Designing an antibody Fv against a phage tail assembly chaperone

The starting design is an antibody Fv that sits with both chains against a phage tail assembly chaperone from Paracoccaceae, possibly a single domain of that protein. All structures and outcomes here come from a prediction model, and real binding may differ.

Target: MLKIIKNPTFKTSVRVFVPVDNGQTEQTFTVEFRALTRSEAASFDAVSAEGADEFLRRIVVGWEGAVDSDGDAFEYSAANLDTLIDIPFVRQALTTAYFSATSGVKAAKRGN

Starting design: VH: QVQLQQSGPELVRPGASVKMSCKASGYTFTGYYMHWVKQRPGQALEWIGMINPGTGTATLNQKFRGKATLNVDKSSNTAYMQLSSLTSEDSAVYYCARKDFAIYYWGQGTTLTVSS VL: DIQMTQSPASLSASVGETVTITCRASENIYNSLTWYQQKQGKSPQLLVYNSDLLEEGVPSRFSGSGSGTQFSLKINSLQPEDFGGYFCQHQYTNILTFGGGTKLEVK

HC and LC mark the binder's heavy and light chains, and numbering is sequential along each chain. HC Phe101 lies across the target's strands, from Lys11 and Glu32 to Gly62, Trp63 and Glu64, while HC Tyr33, Asn52 and Lys99 meet the target loop spanning Asp72 to Tyr76. LC Asp52 forms salt bridges with target Arg34 and Arg58, and LC Gln91 and Tyr92 hydrogen-bond, backbone to backbone, with a target helix at Ala78 and Ala79.

1. What happens when HC Gly31Ala and LC Tyr30Gly are made together? Predicted binding is much weaker. In CDR-H1, alanine only grazes target Ala73, as glycine did. In CDR-L1, the ring that rested on target Arg57 is gone. Backbone hydrogen bonds to target Glu75 and Ala78 also disappear, despite some new HC contacts with target Glu75 and Tyr76. This trial alone cannot divide the blame, and the starting design stays.

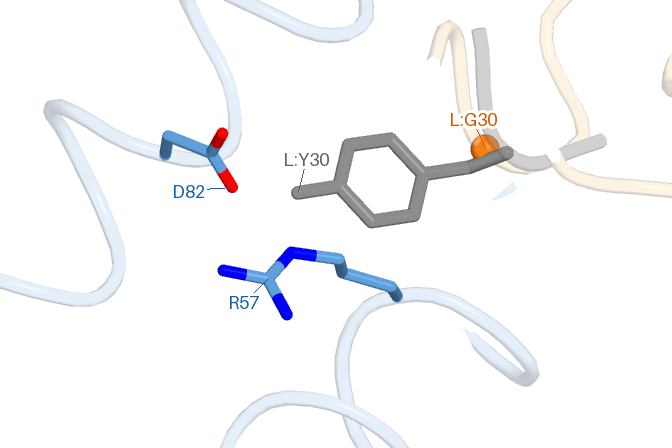
LC Tyr30Gly near target Arg57 and Asp82, with the old side chain gray, the new one orange and target residues blue. Dashes in these pictures mark polar contacts in a single prediction; the text goes by what most predictions agree on, which may be fewer bonds.

2. How does HC Thr57Arg, in CDR-H2, fare? It is computed to be favorable. Threonine had no consistent partner, whereas the long, positive arginine forms a salt bridge with target Asp72, a plausible source of the gain. Elsewhere, LC Asn50 gains hydrogen bonds to target Arg34, and LC Asp52 gains one to target Asn7. This becomes the best design so far.

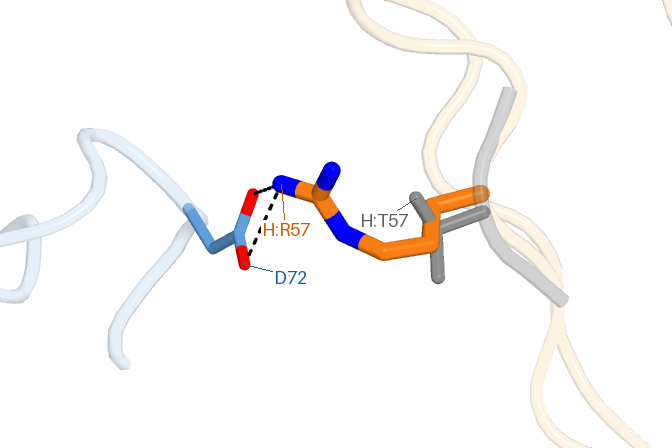
HC Thr57Arg beside target Asp72.

3. What about HC Gly31Tyr with LC Ser32Pro? By the model, this variant is far less likely to bind, and it is dropped. The glycine brushed target Ala73 and the serine brushed target Tyr76 and Ala78, but the variant cannot be placed reliably, so its contacts are unknown. A bulky ring or a backbone-constraining proline could each distort a loop.

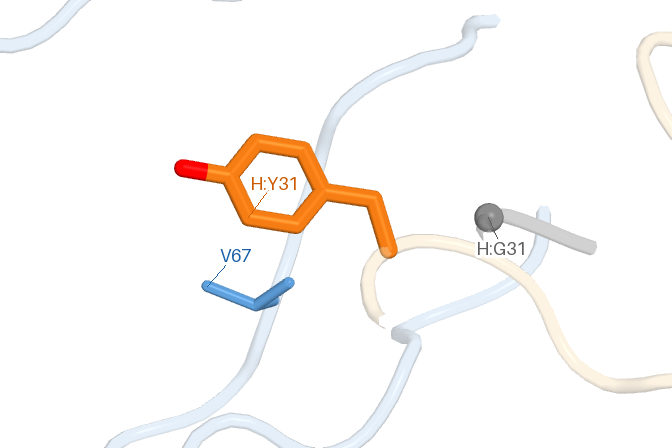
HC Gly31Tyr near target Val67.

4. Next come LC Leu53Arg and LC Tyr92Lys: what do they do? Predicted binding is much weaker, and both are discarded. Leucine, in CDR-L2, nestled among target Asn7, Thr9, Arg34 and Val61, while tyrosine, in CDR-L3, lay on target Ala78 and Ala79. No dependable arrangement emerges for the variant. A positive charge beside target Arg34 may be repelled, but neither substitution is tested alone.

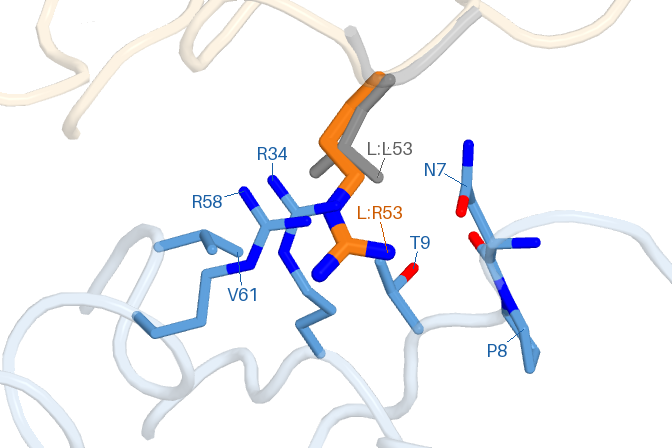
LC Leu53Arg, overlaid on the earlier complex, with target Asn7, Thr9, Arg34, Arg58 and Val61.

5. What does LC Tyr92Ala do by itself? It is computed to be strongly unfavorable and is not kept. The packing and backbone hydrogen bonds that tyrosine made with target Ala78 and Ala79 give way to a faint touch on target Ser77, and a new hydrogen bond from HC His35 to target Glu75 does not compensate. Alanine has the same backbone atoms, so a larger side chain probably helps hold them in position.

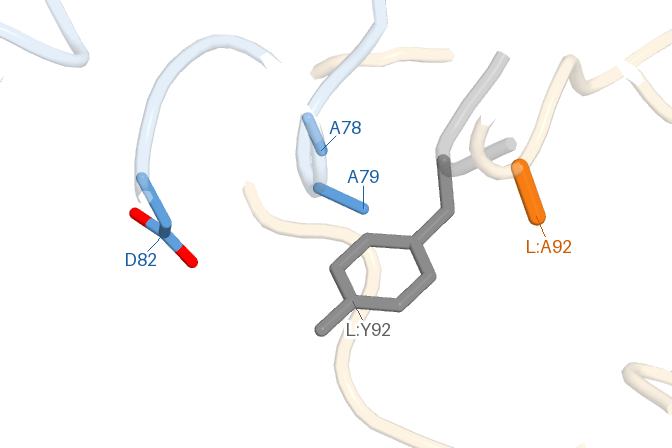
LC Tyr92Ala with target Ala78, Ala79 and Asp82.

6. Where does pairing HC Gly54Asn with HC Asp100Phe lead? Predicted binding is stronger. In CDR-H3, aspartate held a negative charge close to target Glu64, and phenylalanine now packs against that residue. In CDR-H2, asparagine just brushes target Gly71, where glycine had no regular contact. Relief of charge repulsion is a reasonable explanation, though the credit belongs to the pair. Both join HC Arg57 in the best design so far.

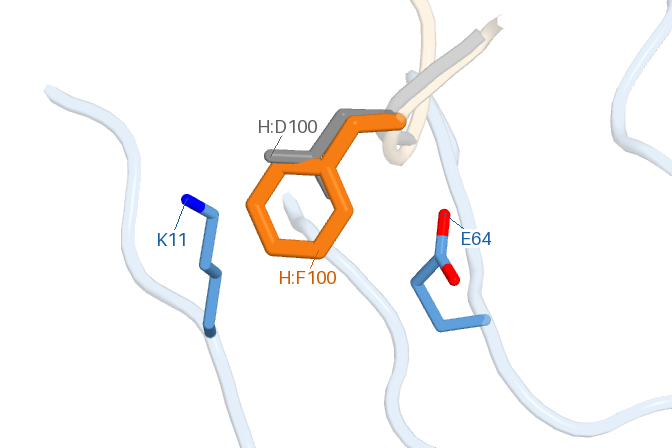
HC Asp100Phe with target Lys11 and Glu64.

7. What follows from LC Asn50Phe, in CDR-L2? The model makes binding far less likely, so asparagine stays. It hydrogen-bonds to target Arg34 and packs against target Val61, whereas the phenylalanine variant finds no reliable position on the target. The site may depend on the size and hydrogen-bonding pattern of a small amide, which a ring cannot reproduce.

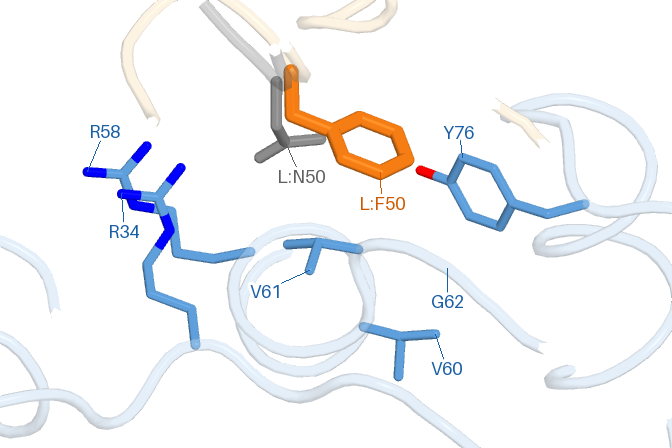
LC Asn50Phe, overlaid on the earlier complex, with target Arg34, Arg58, Val61 and Tyr76.

8. How does LC Tyr92Arg compare with the best design so far? Predicted binding is about the same. Arginine keeps the packing and backbone hydrogen bond at target Ala79, gives up those at Ala78, and adds a salt bridge with target Asp82. The new charge pair seems to offset the loss, suggesting that reach matters more here than an aromatic ring. With no gain, tyrosine remains.

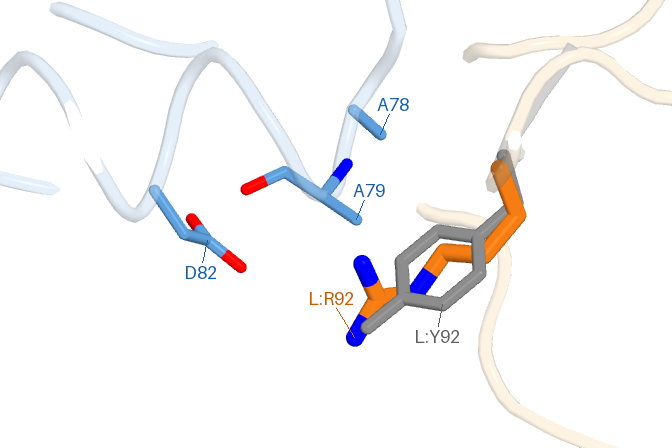
LC Tyr92Arg with target Ala78, Ala79 and Asp82.

9. And HC Ala102Trp, in CDR-H3? This substitution is computed to be highly unfavorable, and alanine is retained. Its methyl group fits against target Tyr76, while tryptophan loses that contact and leans on target Gly62 instead. The large double ring probably lacks room in the space alanine occupies.

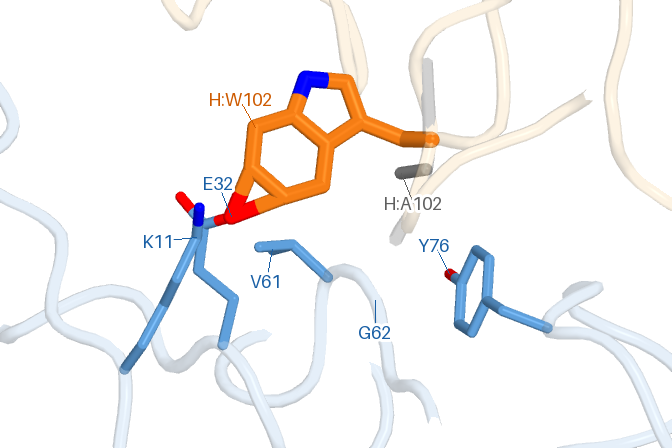
HC Ala102Trp with target Val61, Gly62 and Tyr76.

10. What is the effect of LC Tyr92Thr? By the model, the variant is much less likely to bind, and it is set aside. Like alanine, threonine loses hold of target Ala78 and Ala79 and merely skims Ser77. Neighboring LC Gln91 also loses its backbone hydrogen bond to target Ala78, although HC Lys99 gains packing on target Tyr76. Short side chains appear unable to anchor this loop.

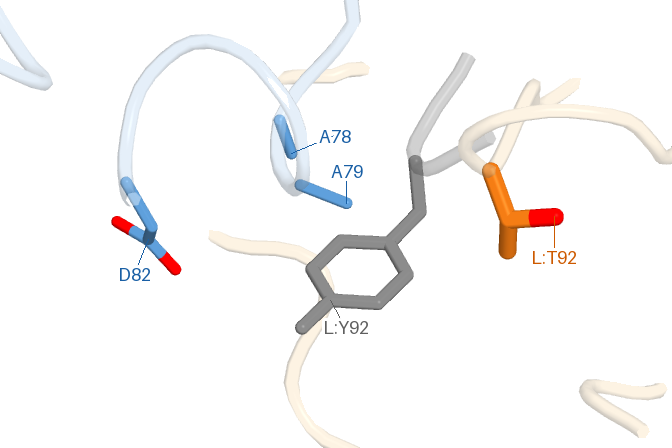
LC Tyr92Thr with target Ala78, Ala79 and Asp82.

11. What comes of LC Asn31Gly, in CDR-L1? The computed effect is essentially neutral, and the substitution is not adopted. Asparagine only grazed target Arg57 and Arg58, and glycine makes no lasting contact, so there was apparently little to lose.

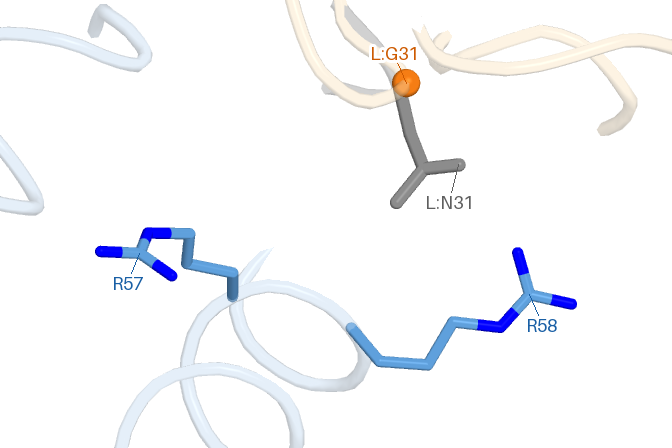
LC Asn31Gly near target Arg57 and Arg58.

12. Consider HC Tyr33Phe with HC Phe101Arg: how do they fare? Predicted binding is weaker, so neither is kept. HC Phe33 still packs on target Ala73 and Glu75 but lacks the backbone hydrogen bond to Glu75. HC Arg101 gains a salt bridge with target Glu32, yet sits near the like charge of target Lys11 and surrenders most of the ring's broad contact, along with the backbone hydrogen bond to target Glu64. Packing on target Tyr76 and Ala79 is lost too. One salt bridge seems a poor exchange, though either substitution could contribute.

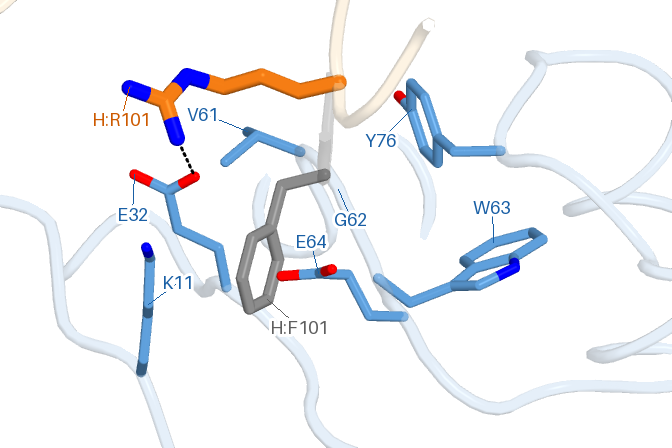
HC Phe101Arg with target Lys11, Glu32, Gly62, Trp63 and Glu64.

13. What does LC Asn50Asp bring? Predicted binding is far weaker, and asparagine again stays. Its contacts with target Arg34 and Val61 give way to a complex that the model cannot place with confidence. An acid near an arginine looks attractive, so the earlier contacts do not readily explain this. Perhaps the amide's hydrogen-bond donor is needed, since both aspartate and phenylalanine lack it.

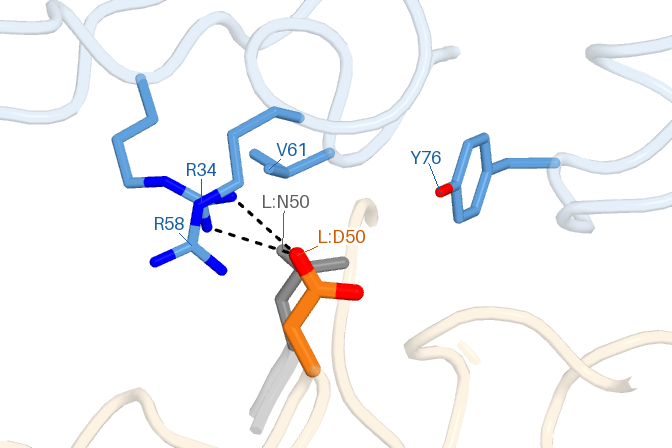
LC Asn50Asp, overlaid on the earlier complex, with target Arg34, Arg58, Val61 and Tyr76.

14. How does the design respond to LC Asn31Tyr? It is more likely to bind, by the model. Where asparagine barely reached target Arg57 and Arg58, tyrosine packs against both. Aromatic rings pair well with arginine's flat, charged end and long stem, so the ring probably supplies contact that neither asparagine nor glycine offers. It is carried into the best design so far.

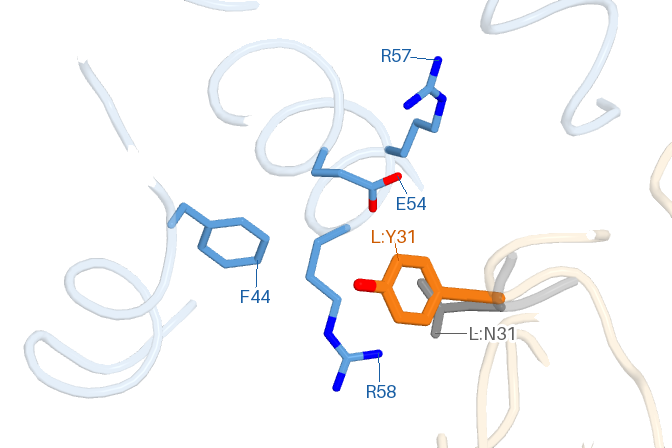
LC Asn31Tyr with target Phe44, Glu54, Arg57 and Arg58.

15. What does HC Gly31Ala do on its own? Predicted binding hardly changes, and glycine stays. Either residue just brushes target Ala73. This points to LC Tyr30Gly as the likelier cause of the loss in trial 1, although the surrounding design has since changed.

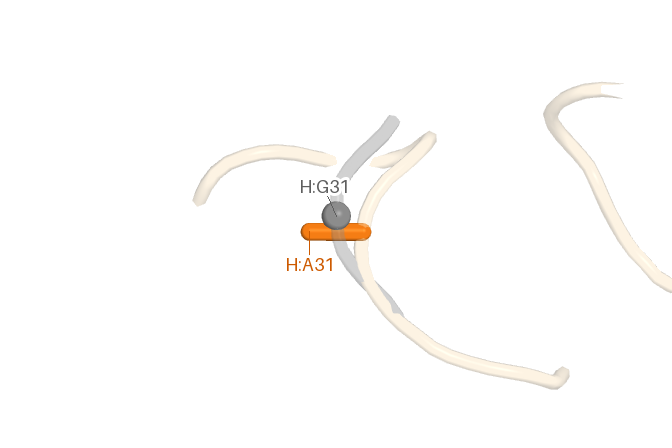
HC Gly31Ala in close-up, with no target residue near enough to be drawn.

The best design overall comes from trial 14 and carries HC Gly54Asn, HC Thr57Arg, HC Asp100Phe and LC Asn31Tyr. Its interface is modelled with confidence, and its predicted binding is much stronger than that of the starting design.

Final design: VH: QVQLQQSGPELVRPGASVKMSCKASGYTFTGYYMHWVKQRPGQALEWIGMINPNTGRATLNQKFRGKATLNVDKSSNTAYMQLSSLTSEDSAVYYCARKFFAIYYWGQGTTLTVSS VL: DIQMTQSPASLSASVGETVTITCRASENIYYSLTWYQQKQGKSPQLLVYNSDLLEEGVPSRFSGSGSGTQFSLKINSLQPEDFGGYFCQHQYTNILTFGGGTKLEVK

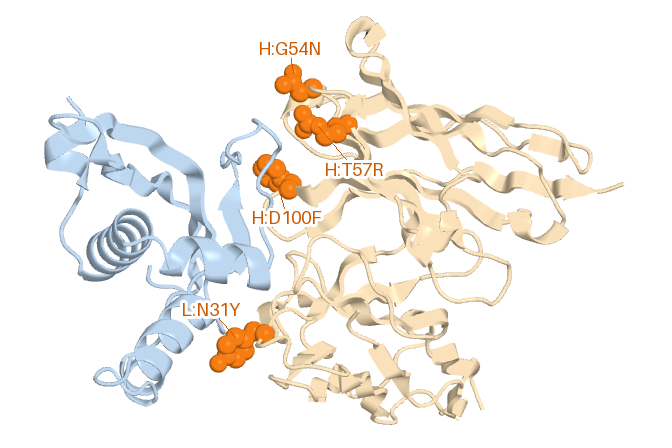
The whole final complex, with the target pale blue, the binder pale orange and side chains that differ from the start as orange spheres.

What, then, does this target want from a binder? The predictions favor aromatic rings at LC 30 and 31 against target Arg57 and Arg58, a positive side chain at HC 57 for target Asp72, and a long one, tyrosine or arginine, at LC 92 beside target Ala79. They favor asparagine at LC 50 against target Arg34 and a small residue at HC 102 against target Tyr76. Paired substitutions suggest, less firmly, phenylalanines at HC 100 and 101 over the target's strands and leucine at LC 53. LC Asp52, bridging target Arg34 and Arg58, is part of the interface but is never varied. The model disfavors short side chains at LC 92, phenylalanine or aspartate at LC 50, tryptophan at HC 102 and, probably, a negative charge beside target Glu64.